# Side-chain swaps in a minibinder against a tetratricopeptide repeat protein

The target was a tetratricopeptide repeat protein from Pseudanabaena.

Target sequence: MKCPVCRAIYRPSRINEDSRSIASTSCHRCGVDLAPLICLHDLALCHHREAIQSYISGDLMEAISQNQRAIALYSSNADFYVLAGQVFALLGELEEAIAAWHKAIEINPKHPKAGELLRILGIVPLV

Starting binder sequence: QITPKERLKFAKRILKALIRLYEIILEFIEEMVEENPDLNKEEKKAAKKLMRFIRRLMRILRRLLRIVRRLLRRQ

Predicted starting complex, target first:
Amino acid sequence: MKCPVCRAIYRPSRINEDSRSIASTSCHRCGVDLAPLICLHDLALCHHREAIQSYISGDLMEAISQNQRAIALYSSNADFYVLAGQVFALLGELEEAIAAWHKAIEINPKHPKAGELLRILGIVPLV
Amino acid sequence: QITPKERLKFAKRILKALIRLYEIILEFIEEMVEENPDLNKEEKKAAKKLMRFIRRLMRILRRLLRIVRRLLRRQ
């Protein structure tokens, strides 16, 4: 997660590995409180999980609706765009699917699915 | 100027790309189902229905690809 003020990379301390101390939610470079941004991302993840469940169940319209809510709350998570591309492709919205996958790679070039996404984007002709 | 043969070659490339695209989407769905062991019977049935829909799309694309290949042989 990047600080929206100074662009320093925020990495939460090892709370999940050691619960003896409360990690700071302030940017270590500029001191801005990141707790509101972390909260928005956590809420976005809930909507993304609902989108995954709807997608697996075959409810593509509900999947795109829930996943767009996730993106509206936190637009910098590549996983949201990996899923969006899949749902748009099955809906026949290929331009939107391609745009979503480009966005996913732009956000995280080292995403676990990036290799598969690059193969898809390289075999779909742009002309 | 784009000739009819060049248009058919372009259509062939697009159809092959779409078929590969849907193959990869099927792999993503299979992985998602495997990673969710708590799926109930209704959800598993819905997932199978979704995968059948995708395979149906792929059959249509493969039929179109055969038509394009036949037309290219006539050129």
């Amino acid at each position: 997660m990047k600080c929206p003020v100074c662009r320093a990379i925020y990495r939460p301390s090892r709370i999940n590995e050691d619960s003896r101390s409360i990690a700071s939610t302030s940017c270590h470079r500029c001191g801005v409180d990141l707790a509101p941004l972390i909260c928005l991302h956590d809420l976005a993840l809930c909507h993304h999980r609902e989108a995954i469940q709807s997608y697996i169940s075959g409810d593509l319209m509900e999947a795109i609706s829930q996943n767009q809510r996730a993106i509206a709350l936190y637009s910098s998570n590549a996983d949201f765009y990996v899923l969006a591309g899949q749902v748009f492709a099955l809906l026949g919205e290929l331009e939107e699917a391609i745009a979503a996958w480009h966005k996913a790679i732009e956000i995280n070039p080292k995403h676990p699915k990036a290799g598969e996404l690059l193969r898809i984007l390289g075999i779909v002709p742009l002309v | 100027q784009i000739t009819p043969k060049e248009r058919l070659k372009f259509a062939k490339r697009i159809l092959k790309a779409l078929i590969r695209l849907y193959e990869i989407i099927l792999e993503f769905i299979e992985e998602m189902v495997e990673e969710n062991p708590d799926l109930n019977k209704e959800e598993k049935k819905a997932a199978k229905k979704l995968m059948r829909f995708i395979r149906r799309l792929m059959r249509i694309l493969r039929r179109l690809l055969r038509i394009v290949r036949r037309l290219l042989r006539r050129q």

All structures and effects on binding described here came from computational prediction and are plausible estimates, not measurements.

1. Leu18Ile, in the binder's first helix, was predicted to leave binding about the same. Neither leucine nor isoleucine made a lasting contact with the target, so rearranging this hydrophobic side chain had little to disturb. The starting design remained the parent sequence, the leading design on which each new variant was built.

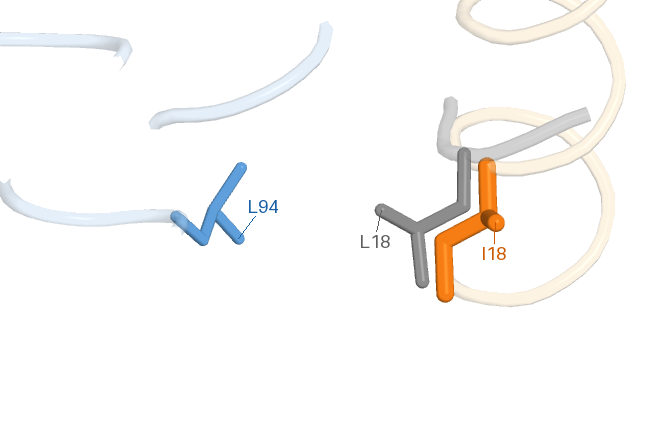
Leu18Ile near target Leu94, with the old side chain in gray, the new one in orange and target residues in blue. The close-ups each come from a single predicted structure, whose polar contacts are dashed; the text follows the consensus of the predictions, so the two can differ.

2. Ala17Ile and Tyr22Trp together gave a large predicted loss. In the parent's first helix, Ala17 only grazed target Ile123, while Tyr22 rested against target Leu90. The variant could not be placed reliably on the target. Both swaps added bulk and may have crowded the interface, but their effects could not be separated.

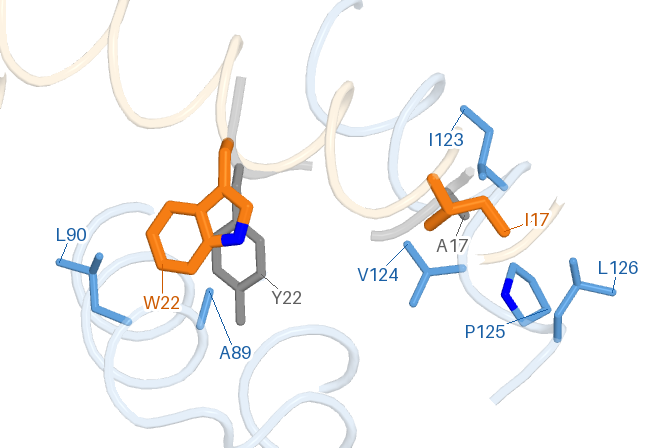
Ala17Ile and Tyr22Trp, with target Ala89, Leu90 and Ile123 to Leu126.

3. The variant carrying Leu21Arg and Glu43Gln was predicted to bind far worse. Leu21, in the first helix, had nestled against target Trp101 and Ile120, whereas Glu43, in the second, merely brushed target Gln53, Ile56 and Ser57. No convincing bound arrangement emerged. Forcing a charge into a hydrophobic patch made Arg21 the likelier cause, although it was not tested alone.

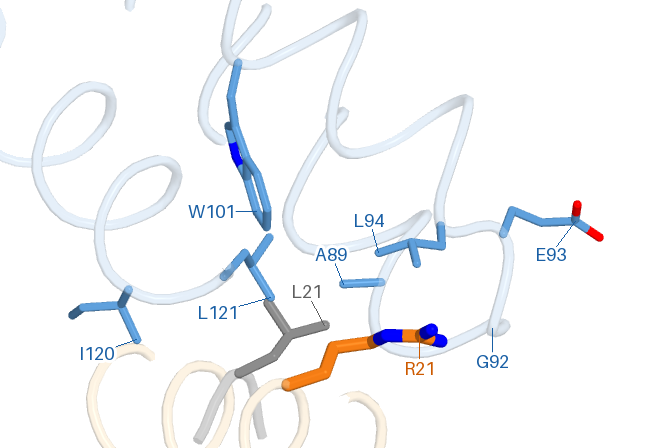
Leu21Arg, with target Ala89, Leu94, Trp101, Ile120 and Leu121.

4. Leu18Trp with Ala47Tyr was expected to make a weaker binder. Leu18 had no persistent target contact, and Ala47, in the second helix, lay just within reach of target Ile56. With both aromatic rings present, the binder's position became uncertain. Either ring may have needed more room than was available, even though the original residues contributed little contact.

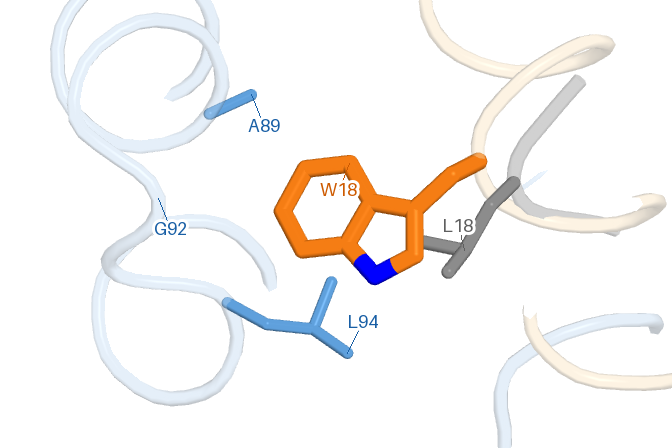
Leu18Trp, with target Ala89, Gly92 and Leu94.

5. Phe53His, in the second helix, brought no appreciable change in predicted binding. Neither ring engaged the target consistently, which probably explained why a more polar one was tolerated. The parent sequence was kept.

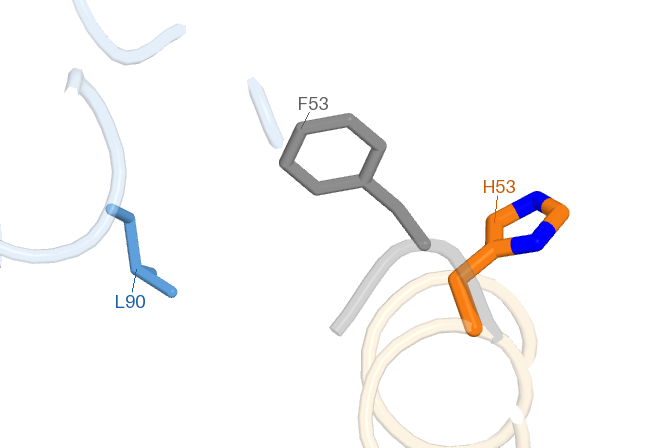
Phe53His near target Leu90.

6. At the next position, Ile54Phe was predicted to weaken binding greatly. Ile54 had sat against target Leu90, and the variant had no dependable placement. Because phenylalanine is also hydrophobic, the likely problem was shape: its broad, rigid ring may not have fitted the space that isoleucine occupied.

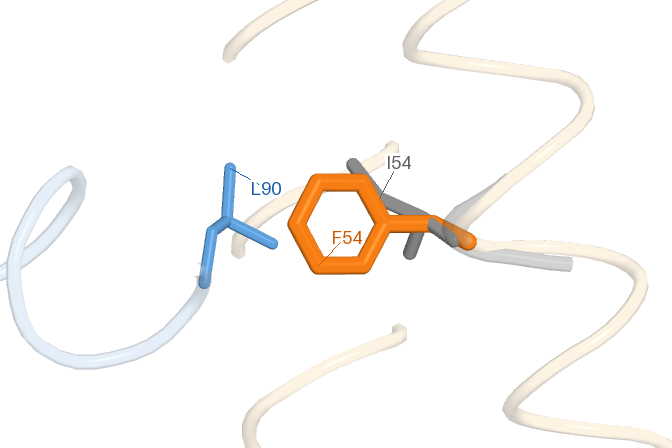
Ile54Phe beside target Leu90, with the variant superimposed on the parent's pose.

7. Leu21Asn alone produced a large predicted loss. Leucine's contacts with target Trp101 and Ile120 gave way to an uncertain binding mode. Asparagine is close to leucine in size, but its amide needs hydrogen-bond partners that a greasy surface does not readily supply. This suggested that position 21 required a nonpolar side chain.

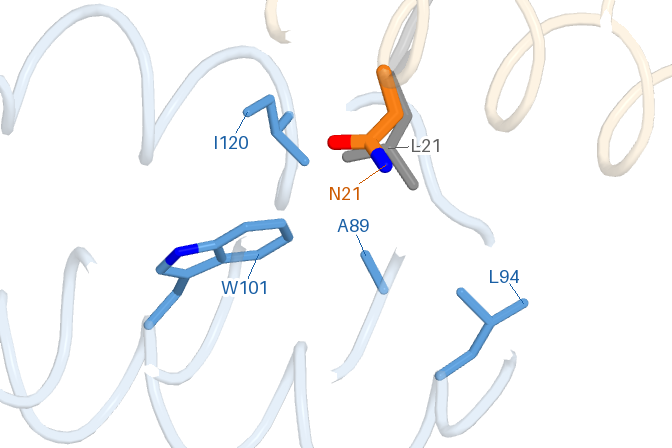
Leu21Asn with target Ala89, Leu94, Trp101 and Ile120, the variant being superimposed on the parent's pose.

8. Leu50Arg was also predicted to bind far worse. From the second helix, Leu50 had leaned on target Tyr55, and with arginine there the complex could not be modelled with confidence. A long, charged side chain probably suited this spot poorly, since shielding a charge from water is costly without an opposite charge to meet it.

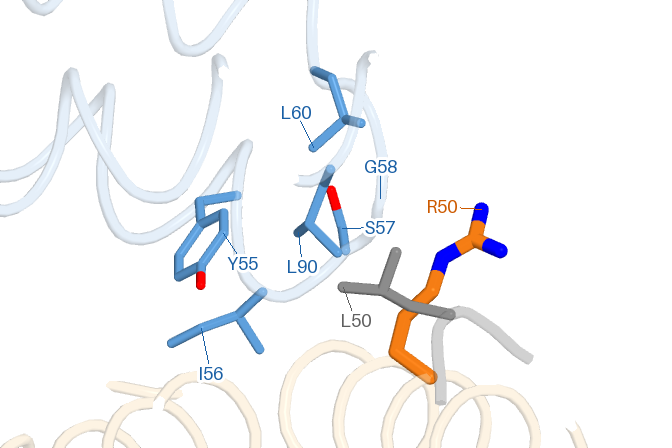
Leu50Arg, with target Tyr55 to Gly58, Leu60 and Leu90.

9. Ile29Val, in the first helix, gave a large predicted gain. Valine kept isoleucine's contact with target Tyr55, and the differences appeared elsewhere. Binder Tyr22 reached target Ala89, Ile25 reached target Gln86, and Val33 reached target Ile56. Binder Arg20 and Glu27 also no longer lay close to the like charges of target Arg119 and Glu116, respectively. Removing a single methylene group may have let the helix settle more favorably. This variant became the parent sequence.

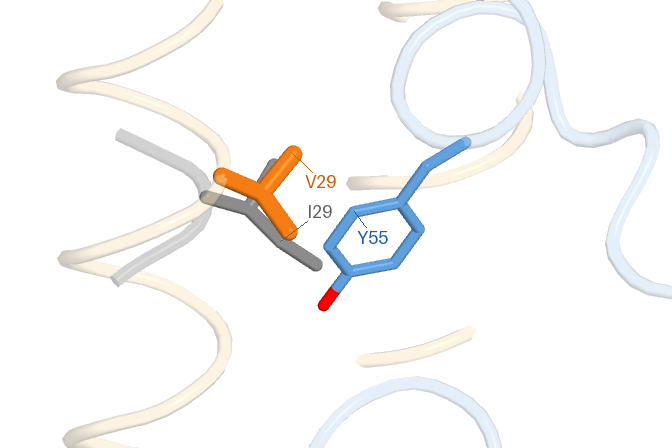
Ile29Val beside target Tyr55.

10. Met32Gln was predicted to weaken binding. Late in the first helix, Met32 had spanned target Ile52, Tyr55, Ile56 and Leu83, but glutamine retained only Ile52 and Ile56. Binder Phe28 gained target Tyr55 while losing Lys113, and binder Asn36 and Leu50 lost their contacts with target Ile56 and Tyr55, respectively. Although similar in length to methionine, the polar glutamine appeared to be a poorer match for this hydrophobic cluster. The swap was dropped.

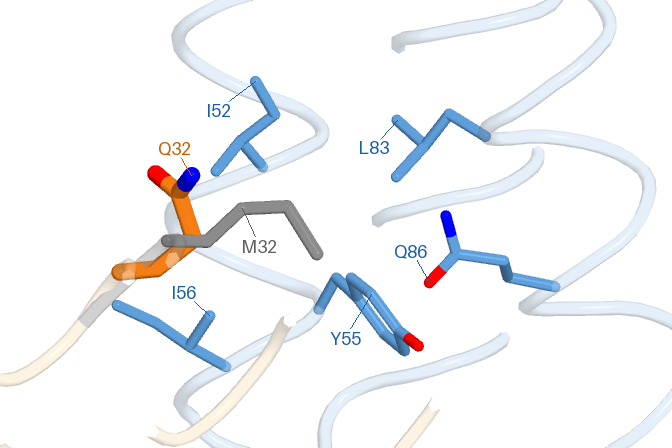
Met32Gln, with target Ile52, Tyr55, Ile56, Leu83 and Gln86.

11. With Phe28Met, the design was expected to be a stronger binder. This first-helix residue still touched target Gln86 and Lys113, though it gave up Leu117. Meanwhile, binder Leu21 gained target Leu121, and binder Asn36 formed a hydrogen bond to target Gln53. A flexible chain in place of a rigid ring may have allowed a better fit on either side. Met28 joined Val29 in the parent sequence.

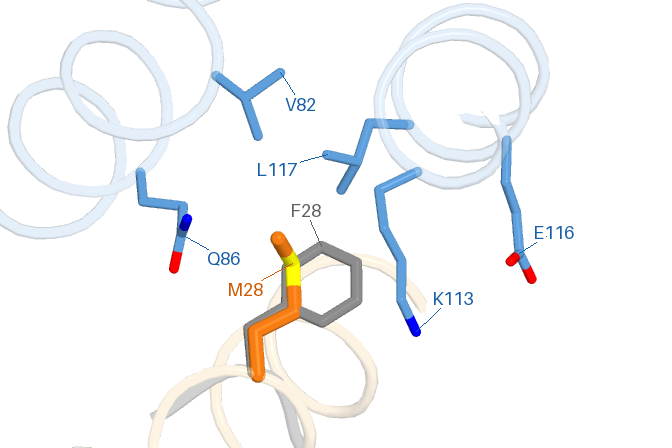
Phe28Met, with target Val82, Gln86, Lys113, Glu116 and Leu117.

12. Combining Arg20Phe with Ala46Phe led to a large predicted loss. In the parent's first helix, Arg20 formed a salt bridge with target Glu116 and lay against Ile120, while Ala46, in the second, met target Ser57. The variant found no reliable position. Loss of the charge pair, crowding at Ser57, or both could have been responsible.

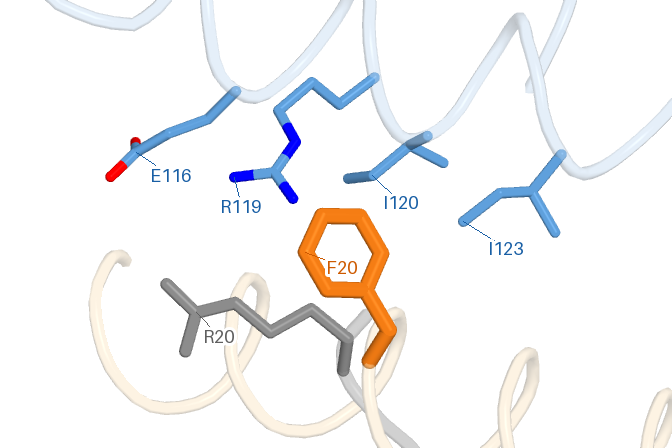
Arg20Phe, with target Glu116, Arg119, Ile120 and Ile123.

13. Arg20Trp on its own was predicted to bind much worse. Tryptophan abandoned target Glu116 and Ile120 for Arg119 and Ile123. Binder Arg13 gained a hydrogen bond to the backbone of target Leu126, Ile14 met target Val127, and Leu21 traded target Leu121 for Ile120. Binder Ile24 and Ile25, however, lost target Leu117 and Gln86, respectively. The bulky, uncharged ring apparently shifted the helix, and the new contacts did not repay the loss of the salt bridge and central packing.

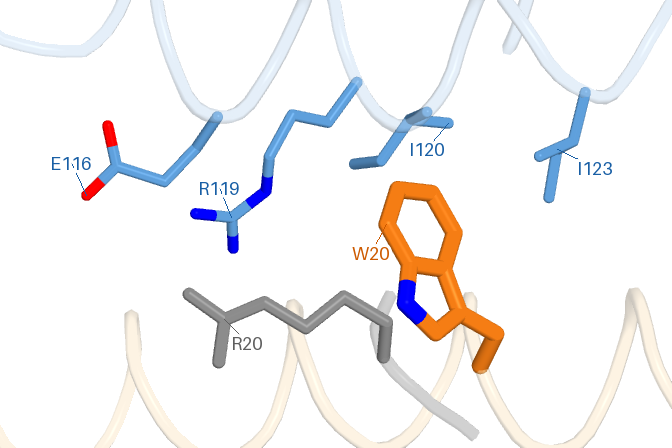
Arg20Trp, with target Glu116, Arg119, Ile120 and Ile123.

14. Leu39Asn, in the loop between the binder's helices, left predicted binding essentially unchanged. Leucine's contact with target Ile56 was replaced by a hydrogen bond to target Gln53, while binder Asn36 lost its own bond to that residue. The new hydrogen bond thus seemed to substitute for an existing one without adding anything. Leu39 was retained.

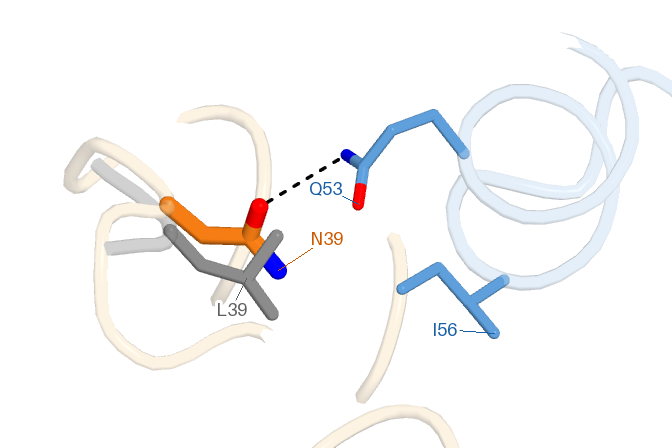
Leu39Asn, with target Gln53 and Ile56.

15. Leu21Val and Ile54Thr together were predicted to bind worse. Val21 kept target Trp101, Leu117 and Leu121 and added Ile120, which binder Ile24 lost. Thr54 still touched target Leu90. The contacts alone did not explain the decline. The shorter valine or the smaller, more polar threonine may have filled its site less well, but neither was tested separately.

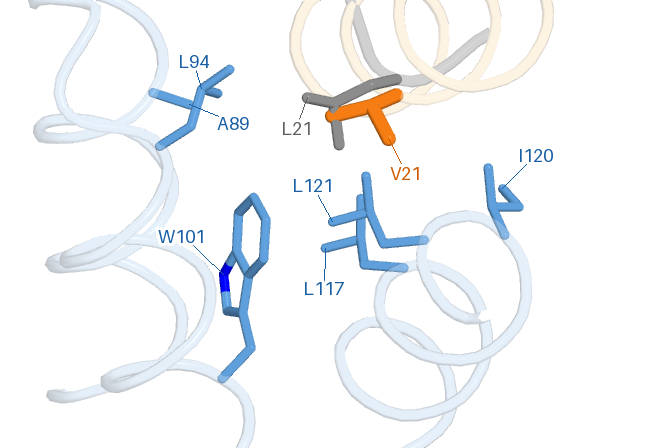
Leu21Val, with target Trp101, Leu117, Ile120 and Leu121.

16. Phe10Tyr and Ile24Arg, both in the first helix, were predicted to strengthen binding. Tyr10 preserved the ring's contact with target Pro125, added a hydrogen bond to that residue's backbone and reached Val127. Arg24 stayed against target Glu116 and Ile120 and formed a salt bridge with Glu116, while target Leu117 passed from binder position 24 to Met28. Binder Arg20 gave up both its salt bridge and its contact with Ile120.

Arginine plausibly suited position 24 because its hydrocarbon stem could cover a nonpolar surface while its tip met an acid. The gain belonged to the pair of swaps, and both entered the parent sequence.

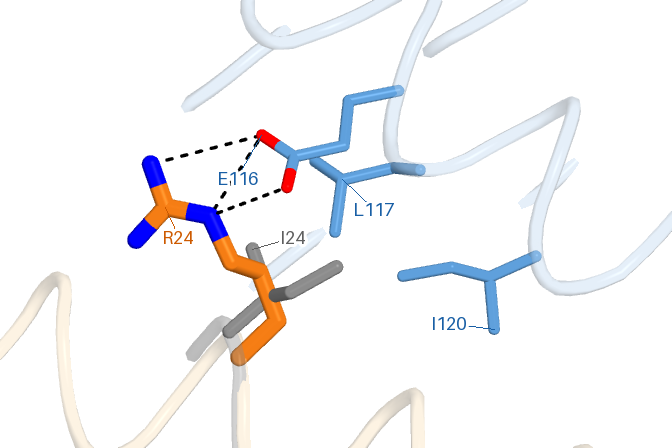
Ile24Arg, with target Glu116, Leu117 and Ile120.

17. Arg13Met with Tyr22Trp resulted in a predicted loss. In the first helix, Arg13 had only skimmed target Ile123 and Pro125, and methionine made no stable contact. Trp22 remained against target Ala89 and Leu90 but lacked tyrosine's hydrogen bond to the Ala89 backbone. Binder Ile25 lost target Gln86 and Leu90, Leu50 exchanged target Gly58 for Leu90, and Phe53 also reached Leu90. The larger ring may have upset this region, consistent with variant 2, although Trp22 had a companion swap both times. Neither change was kept.

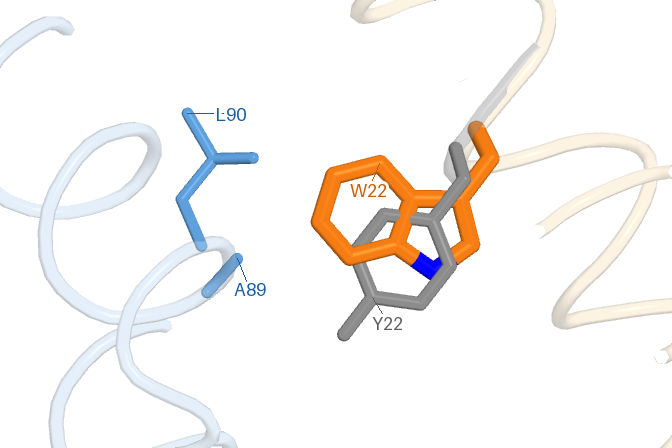
Tyr22Trp, with target Ala89 and Leu90.

18. The Glu31Leu variant was expected to bind about as well as its parent. Glu31, in the first helix, had formed a salt bridge with target Lys113 in the starting design, but by now it scarcely reached that residue, so there was probably little to lose. Leucine made no consistent contact, and binder Ala17 gained one with target Val124. The parent sequence stood.

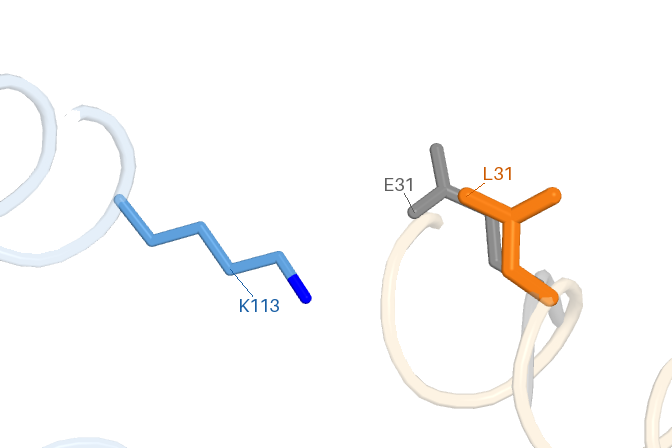
Glu31Leu near target Lys113.

19. Tyr10Arg made little difference to predicted binding and was not adopted. Arginine had no lasting target contact, forfeiting tyrosine's backbone hydrogen bond to target Pro125 and its contacts with Pro125 and Val127. These interactions at the target's tail therefore seemed dispensable. That hinted, without proving it, that Arg24 had supplied more of the gain in variant 16.

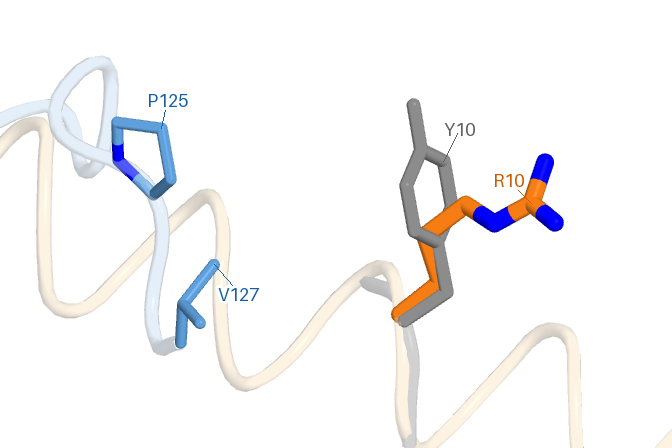
Tyr10Arg, with target Pro125 and Val127.

The best design overall was variant 16, which carried Phe10Tyr, Ile24Arg, Phe28Met and Ile29Val. Its interface was modelled with confidence, and it was predicted to bind far better than the starting design.

Final binder sequence: QITPKERLKYAKRILKALIRLYERILEMVEEMVEENPDLNKEEKKAAKKLMRFIRRLMRILRRLLRIVRRLLRRQ

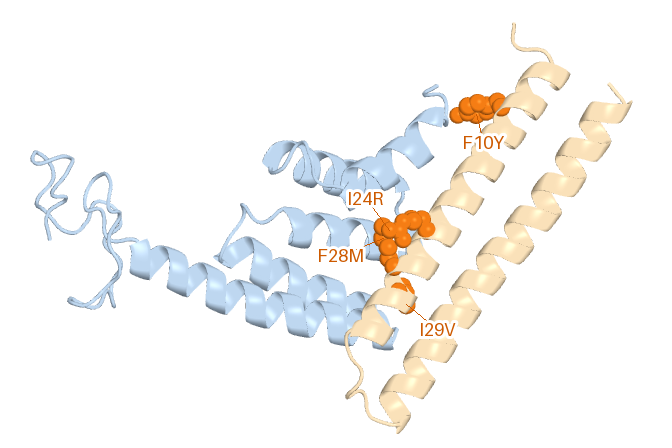
The final complex, with the target in pale blue, the binder in pale orange and the side chains that differ from the start as orange spheres.

Against this target, the predictions favored a largely hydrophobic binder face with side chains of moderate size. In the first helix, Leu21 met target Trp101 and Leu121, Ile25 met Gln86 and Leu90, and Met32 met Tyr55, Ile56 and Leu83. Flexible methionine was preferred to phenylalanine at position 28, against target Gln86, Lys113 and Leu117, and valine to isoleucine at position 29, against target Tyr55. The second helix contributed Ala46 at target Ser57, Leu50 at target Ile56 and Gly58, and Ile54 at target Leu90.

The favored design placed polar groups where the target offered a partner: Arg24 at the acidic Glu116, and Tyr22 at the backbone of Ala89. Binder positions 10, 31, 39 and 53 tolerated the changes in chemistry that were tried. The predictions argued against the polar or charged replacements tested at positions 21, 32 and 50, and against large aromatic rings at 20 and 54. Added bulk at 17, 18, 22, 46 and 47 was also suspect, though it was only tested in paired swaps.